Engineer: The target is the crossover junction endodeoxyribonuclease RusA: MNEYQFVLPYPPSLNTYWRRRGSQYYISDKGQKYRKDVQQIIRQLKLDIFTKSRLRIKVIADVPDSRRRDLDNILKGLLDSLIHAGFAEDDEQFDDIRVIRGVKVPGGRLGIKITELESV

The starting nanobody is: EVQLVESGGGLVKPGGSLRLSCAASGFTFSKSLMFWFRQAPGKEREFVSAINTNGGTSYADSVKGRFTISRDNAKNSLYLQMNSLRAEDTAVYYCVTYLIEDDGGYYYWGQGTLVTVSS

A model of the two together, with the target as the first chain:
Amino acid sequence: MNEYQFVLPYPPSLNTYWRRRGSQYYISDKGQKYRKDVQQIIRQLKLDIFTKSRLRIKVIADVPDSRRRDLDNILKGLLDSLIHAGFAEDDEQFDDIRVIRGVKVPGGRLGIKITELESV
Amino acid sequence: EVQLVESGGGLVKPGGSLRLSCAASGFTFSKSLMFWFRQAPGKEREFVSAINTNGGTSYADSVKGRFTISRDNAKNSLYLQMNSLRAEDTAVYYCVTYLIEDDGGYYYWGQGTLVTVSS
């Protein structure tokens, strides 16, 4: 099984990543910046591999401050950005998702471990 | 215990070449992204190069075309071939990896090897 361990920036909050106009949702400027930042990192690491495998992802969320935060609020932006960056084709590929609170880090960061799972 | 031990630094004239090595132990080297960073006197640490588990490589703009990162998974070794060296390449060079354990993610740094580019 192939696996990949790398760091990504901490995403903007769910309420900041997406914006609403009437009944429609669209990506915000902060969300667009996050997508671009993730894409640059994925390209720099040559991880734009367009894997079709089933995936396990473990996320260590090193939060930017001491406030309580819902850890699942990071997932939609993170997975969206990984797909947009070309790591995988569809976020439906993630069969096993684990998010763990890490330590406080100025500015925050995400520790990412992705495993390509073998077919059963 | 994770250990990263750099070697191959030294004094070289501008336009010269050096090859840095990093011996790795205490983790599954073949499953780890590996990095070279450097720190010039009075400056912050900066990214130099990365190599992923599939052999894909990337470089800071300041070293593209002059430096080549490589790895030998059978020897648990990471390398940096530095050509066309300039005074601005003078720095301590660090072998680095990032590992996810059960309880968190951790950067591991070697002690560094000094490269001095001077007439």
């Amino acid at each position: 099984m192939n696996e990949y361990q790398f760091v990504l920036p901490y995403p903007p909050s769910l309420n900041t990543y997406w914006r609403r106009r009437g009944s429609q949702y669209y990506i915000s400027d902060k969300g667009q910046k996050y997508r671009k930042d993730v894409q640059q990192i994925i390209r720099q690491l040559k991880l734009d591999i367009f894997t079709k495998s089933r995936l396990r992802i473990k996320v260590i969320a090193d939060v930017p401050d001491s406030r309580r935060r819902d850890l699942d609020n990071i997932l939609k932006g993170l997975l969206d950005s990984l797909i947009h960056a070309g790591f995988a084709e569809d976020d439906e590929q993630f069969d096993d998702i684990r998010v763990i609170r890490g330590v406080k880090v100025p500015g925050g960061r995400l520790g990412i471990k992705i495993t390509e799972l073998e077919s059963v | 215990e994770v250990q990263l031990v750099e070697s191959g630094g030294g004094l070289v004239k501008p336009g010269g070449s050096l090859r840095l090595s990093c011996a790795a132990s205490g983790f599954t080297f073949s499953k780890s992204l590996m990095f070279w960073f450097r720190q010039a006197p009075g400056k912050e640490r900066e990214f130099v190069s990365a190599i992923n588990t599939n052999g894909g490589t990337s470089y800071a703009d300041s070293v593209k075309g002059r430096f080549t990162i490589s790895r030998d998974n059978a020897k648990n070794s990471l390398y940096l071939q530095m050509n066309s060296l300039r005074a601005e390449d003078t720095a301590v060079y660090y072998c680095v990896t990032y590992l996810i354990e059960d309880d968190g993610g951790y950067y591991y740094w070697g002690q560094g090897t000094l490269v001095t580019v001077s007439s």

Where do they meet?

Analyst: The structures are computed, so every effect on binding is a prediction, not a measurement. Numbering runs sequentially along each chain, with no antibody scheme. The binder's CDR2, with Leu33 and Phe35 of CDR1, meets a helix end and loop at target Gln44, Leu45 and Lys46. CDR3 lies across target strands carrying Gln5 to Val7, Lys58, Ile60 and Gly111 to Lys113.

Engineer: What does the first step, T53R+L99Q+I100W, do?

Analyst: Predicted affinity falls sharply. Binder Ile100 makes a backbone hydrogen bond to target Gln5 and nestles against Lys58, Ile60 and Gly111 to Lys113, while binder Thr53 and Leu99 make little contact. Tryptophan may be too bulky there, but the variant has no reliable pose to show it.

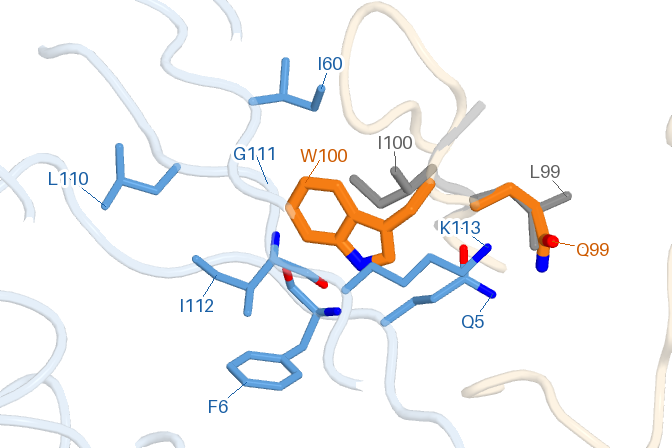
I100W and L99Q overlaid on the earlier pose near target Gln5, Ile60 and Lys113, with old side chains gray, new ones orange and target residues blue. The close-ups each come from a single predicted structure, whose polar contacts are dashed; the text counts only contacts that most of the models share.

Engineer: And K31R+G56W?

Analyst: It underperforms the start in silico. Binder Lys31 rests against target Glu3, and binder Gly56 grazes target Lys46. Arginine keeps the positive charge, so I suspect the bulk at 56, though the new contacts are uncertain.

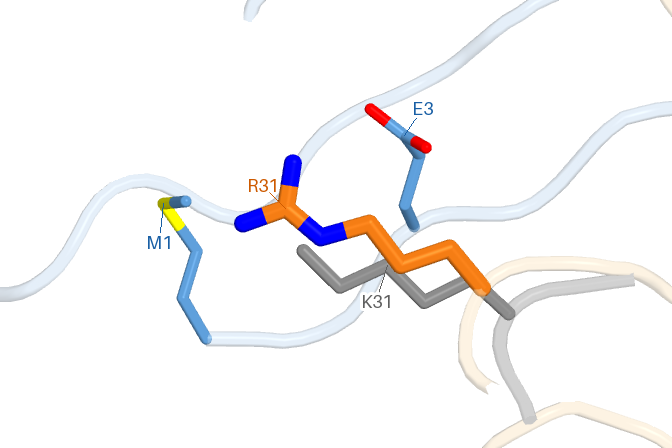
K31R beside target Met1 and Glu3.

Engineer: How about S58D+I100S?

Analyst: The predicted effect is strongly negative, with no dependable pose. Binder Ser58 normally hydrogen-bonds to the backbone of target Gln44, which aspartate may not manage. Serine at 100 also removes most of the nonpolar surface that meets the target strands.

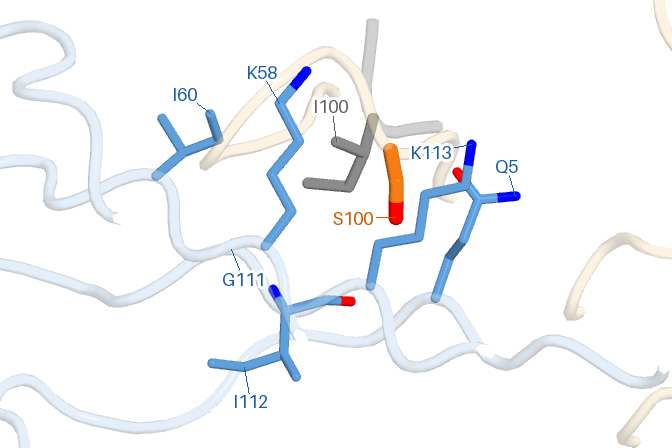
I100S on the earlier pose, near target Lys58, Ile60 and Lys113.

Engineer: What comes of N52D+S58T?

Analyst: It is predicted to diminish binding greatly. Binder Asn52 hydrogen-bonds to the backbone of target Leu45 and Lys46. Aspartate has a similar shape but cannot donate to backbone carbonyls. That is a plausible cause, though the pose is unresolved and threonine could contribute.

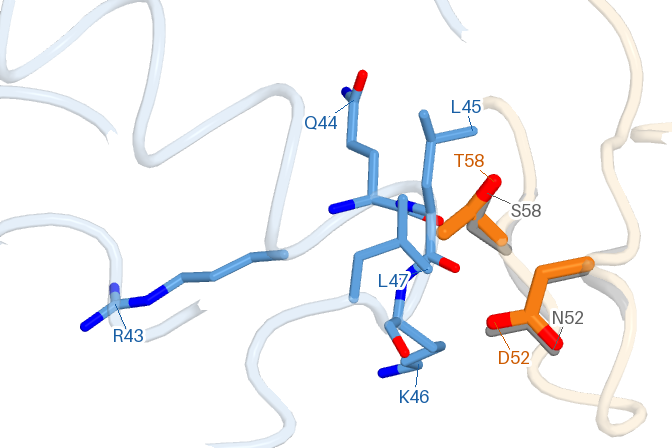
N52D and S58T on the earlier pose, along target Arg43 to Leu47.

Engineer: And G56D+L99S+Y107I?

Analyst: Predicted affinity falls. Of these binder residues, only Tyr107 makes substantial contact, with target Val7. Losing its ring may matter, as may losing glycine's flexibility at 56, but the variant cannot be placed reliably.

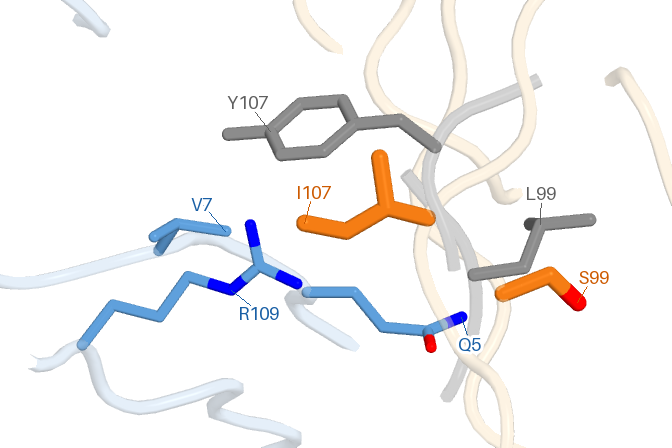
Y107I and L99S with target Gln5, Val7 and Arg109.

Engineer: What about I100H+D102Q?

Analyst: The pair is predicted to be highly deleterious. Binder Asp102 only brushes target Lys58, so suspicion falls on putting a polar ring in isoleucine's snug position. The new contacts are unknown.

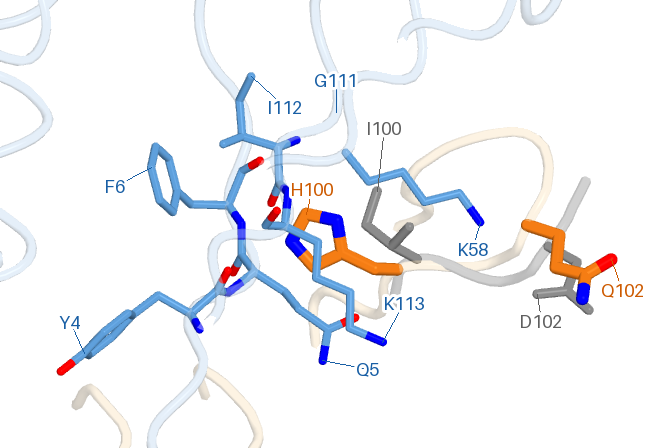
I100H and D102Q on the earlier pose, near target Gln5, Lys58 and Lys113.

Engineer: How does Y98I+I100L fare?

Analyst: It underperforms in silico, so the start remains the running best. Binder Tyr98 covers target Phe6, Val7 and Gly111, which isoleucine may not span. Leucine at 100 stays hydrophobic but branches differently. Without a trustworthy pose, either change of shape could be responsible.

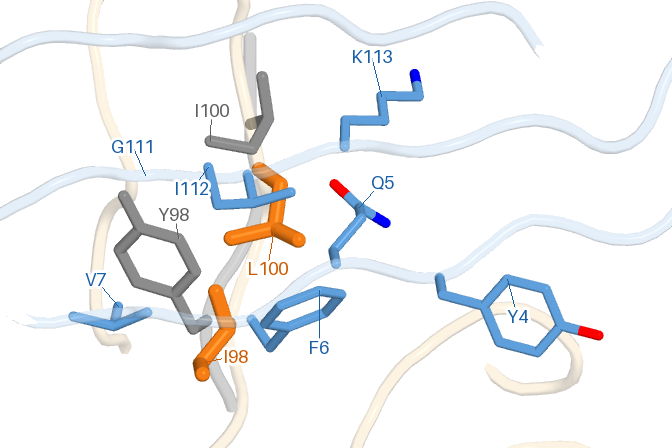
Y98I and I100L on the earlier pose, near target Phe6, Val7 and Gly111.

Engineer: And N52S+N54V?

Analyst: Predicted affinity rises, making this the running best. Binder Ser52 keeps the bond to target Leu45's backbone, loses the one to Lys46 and sits against Leu45. Binder Val54 trades a hydrogen bond with target Tyr4 for packing against Lys46.

Nearby, binder Thr57 gains a backbone-to-backbone bond with target Gln44. Binder Ser58 exchanges its backbone bond and packing there for a bond to the glutamine side chain, and binder Phe35 loses its packing with target Leu45. CDR2 may settle better against the helix end, though neither mutation can take sole credit.

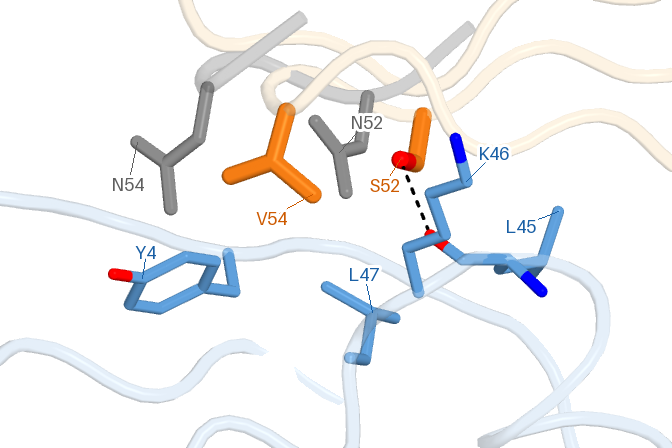
N52S and N54V with target Tyr4, Leu45 and Lys46.

Engineer: From there, what does T53Y+S58R+G104E do?

Analyst: It is predicted to be about neutral and is not kept. Binder Tyr53 turns a marginal contact into a bond to target Glu3's backbone and packing with Tyr4. Binder Arg58 still bonds to target Gln44 and now lies along Ile41, Gln44 and Leu45, while position 104 stays peripheral.

Binder Asp103 gains salt bridges to target Lys58 and Arg98 and touches the target's own Ile100, but binder Ile100 and Glu101 lose contacts with target Lys58. The gains and losses may cancel.

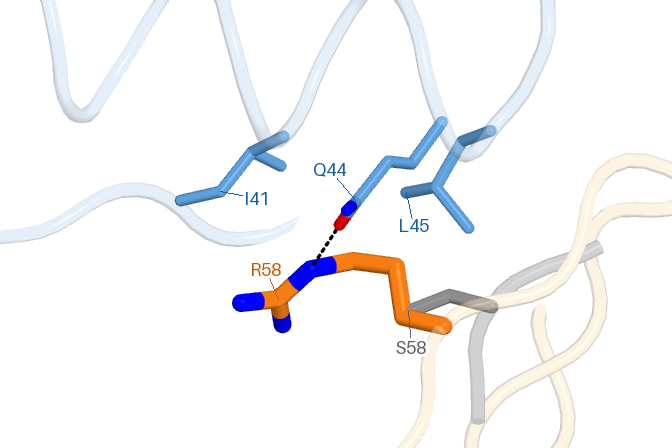
S58R with target Ile41, Gln44 and Leu45.

Engineer: What about S52R+G56D?

Analyst: Predicted affinity falls steeply, and the pose becomes uncertain. Binder Ser52 and Gly56 both sit by target Leu45, where the serine bonds to the backbone. Larger, charged side chains probably obstruct that close approach.

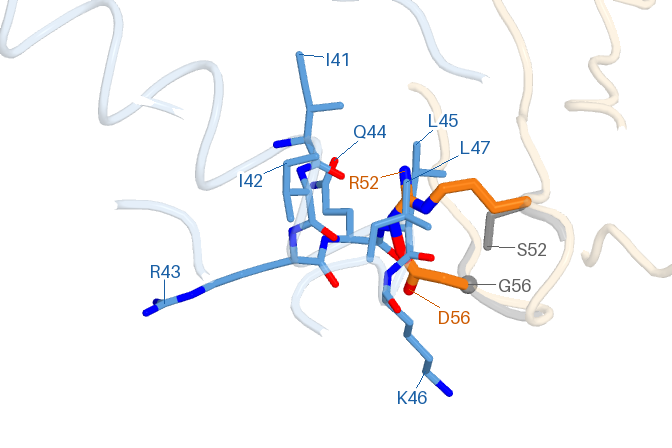
S52R and G56D on the earlier pose, along target Ile41 to Leu47.

Engineer: And L33F+A50S?

Analyst: This step underperforms badly in silico. Binder Leu33 now contacts both target Phe6 and Leu45, with binder Ala50 at the edge of the latter. A ring might crowd this nonpolar patch, and a hydroxyl might lack a partner, but no firm pose confirms either.

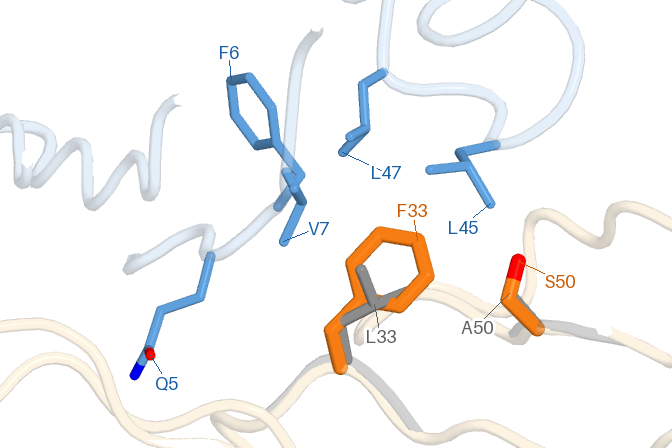
L33F and A50S on the earlier pose, near target Phe6 and Leu45.

Engineer: How does S58Y+I100D turn out?

Analyst: It is predicted to diminish binding severely. In the running best, binder Ile100 makes backbone bonds to target Gln5 and Lys113 alongside its packing. Aspartate would probably bury a charge there, while tyrosine at 58 could disrupt the bond to target Gln44. The new geometry is unresolved.

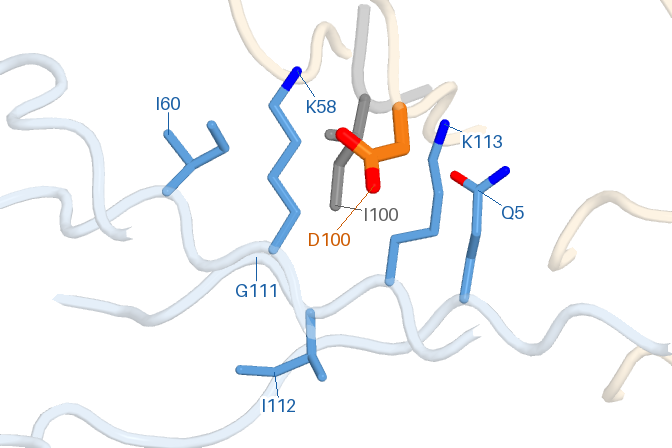
I100D on the earlier pose, near target Gln5, Ile60 and Lys113.

Engineer: And I100V+Y107F?

Analyst: The predicted effect is positive, and both mutations carry forward. Binder Val100 retains the bond to target Gln5 and packing with Lys58, Ile60 and Lys113, but loses Gly111, Ile112 and the bond to Lys113. Binder Phe107 leans on target Arg109, as the tyrosine does just before this step, and binder Ser52 adds contact with target Leu47. These contacts do not clearly explain the gain, though both mutations conserve shape: a beta branch and a ring.

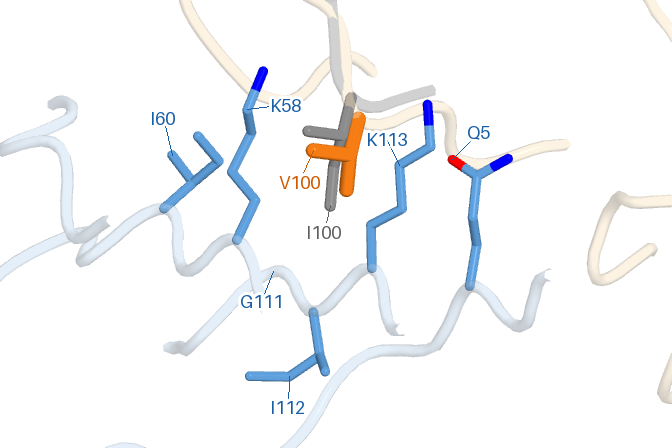
I100V with target Gln5, Lys58, Ile60 and Lys113.

Engineer: What does G56S+L99F do?

Analyst: Predicted affinity falls far below the running best. Binder Gly56 skims target Gln44 to Lys46, and binder Leu99 hardly reaches target Gln5. With no credible new pose, contacts explain little. Either residue may help shape its own loop.

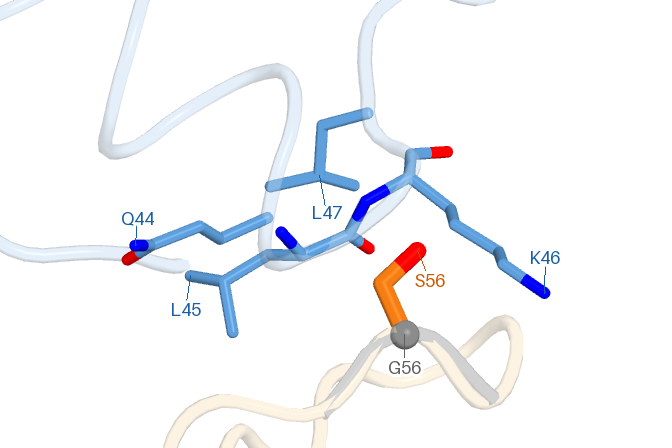
G56S on the earlier pose, along target Gln44 to Leu47.

Engineer: How about G105A+F107T?

Analyst: The predicted effect is heavily negative. Threonine removes the binder ring lying against target Arg109, and alanine may restrict CDR3 where Gly105 passes target Ile60. Both are inferences, since the variant's placement is unclear.

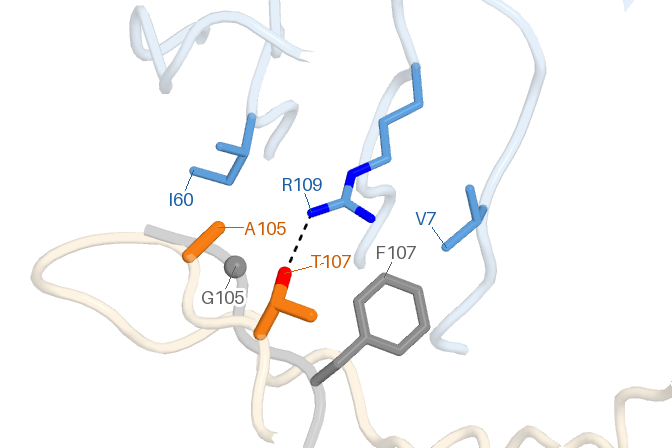
F107T and G105A with target Val7, Ile60 and Arg109.

Engineer: And E101R+G104W?

Analyst: It underperforms by a wide margin in silico, without a settled pose. Binder Glu101 and Gly104 make only light contact with target Lys58 and Ile60, respectively. Reversing the charge near a lysine could cause repulsion, and tryptophan may not fit the loop.

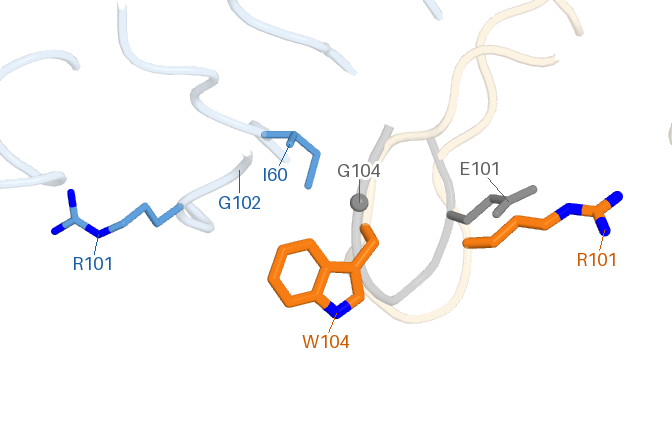
G104W and E101R with target Ile60, Arg101 and Gly102.

Engineer: What comes of T53S+V100I+D102G?

Analyst: It is predicted to boost binding and becomes the running best. Binder Ile100 regains target Gly111 and Ile112, while position 53 stays marginal beside target Glu3 and Tyr4. Binder Asp102, by now salt-bridged to target Lys58, gives way to a glycine that bonds to that lysine through its backbone. Binder Asp103 gains a salt bridge with target Arg98 and packing against target Ile100. Glycine may let the loop rearrange, but its effect is not isolated.

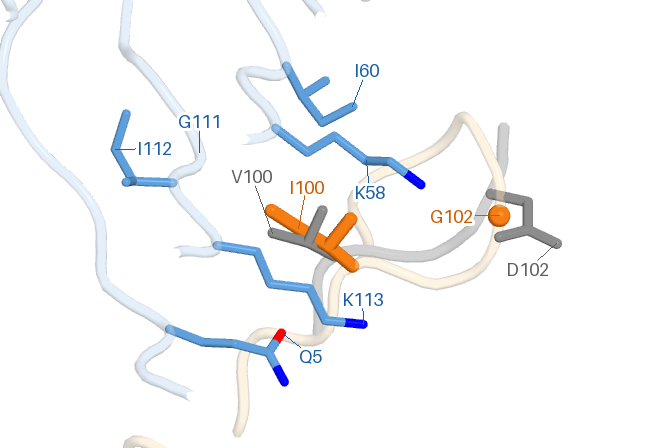
V100I and D102G with target Lys58, Ile60, Gly111 and Ile112.

Engineer: Which design is best overall?

Analyst: That one, which amounts to N52S+T53S+N54V+D102G+Y107F. It far outperforms the start in silico, and its interface is confidently modeled: EVQLVESGGGLVKPGGSLRLSCAASGFTFSKSLMFWFRQAPGKEREFVSAISSVGGTSYADSVKGRFTISRDNAKNSLYLQMNSLRAEDTAVYYCVTYLIEGDGGYFYWGQGTLVTVSS

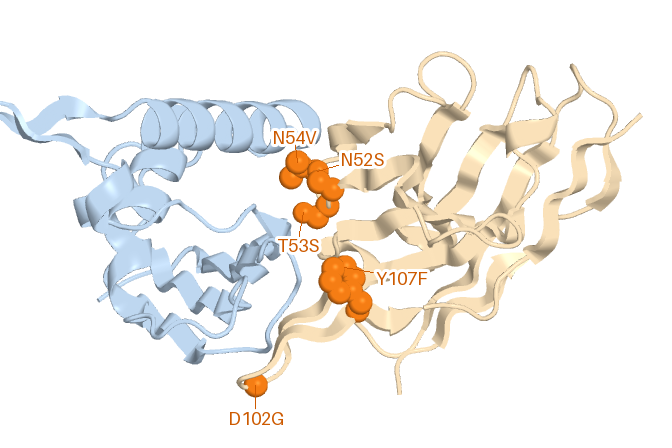
The final complex, with the target pale blue, the binder pale orange and side chains that differ from the start as orange spheres.

Engineer: So what does this target want from a binder?

Analyst: The predictions favor a close fit at two patches, though mutations always come in groups, so each preference is inferred.

At the target strands, they favor a beta-branched hydrophobic residue at binder position 100, isoleucine or valine, with its backbone bonded to target Gln5. Aromatic rings flank it, Tyr98 against target Val7 and Gly111, and Phe107 against target Arg109. Binder Gly102 offers its backbone to target Lys58, and an acidic residue at 103 pairs with target Arg98.

At the helix end, they favor compact binder residues: Leu33 against target Phe6 and Leu45, Ser52 bonded to the Leu45 backbone, Val54 against target Lys46, and Thr57 and Ser58 bonded to target Gln44.

On the binder, they argue against bulky, polar or charged residues at 100, charge at 52, enlarging Leu33 and removing the rings at 98 or 107. Gly56 and Leu99 are also worth keeping: despite their light contacts, every variant that replaces either underperforms in silico.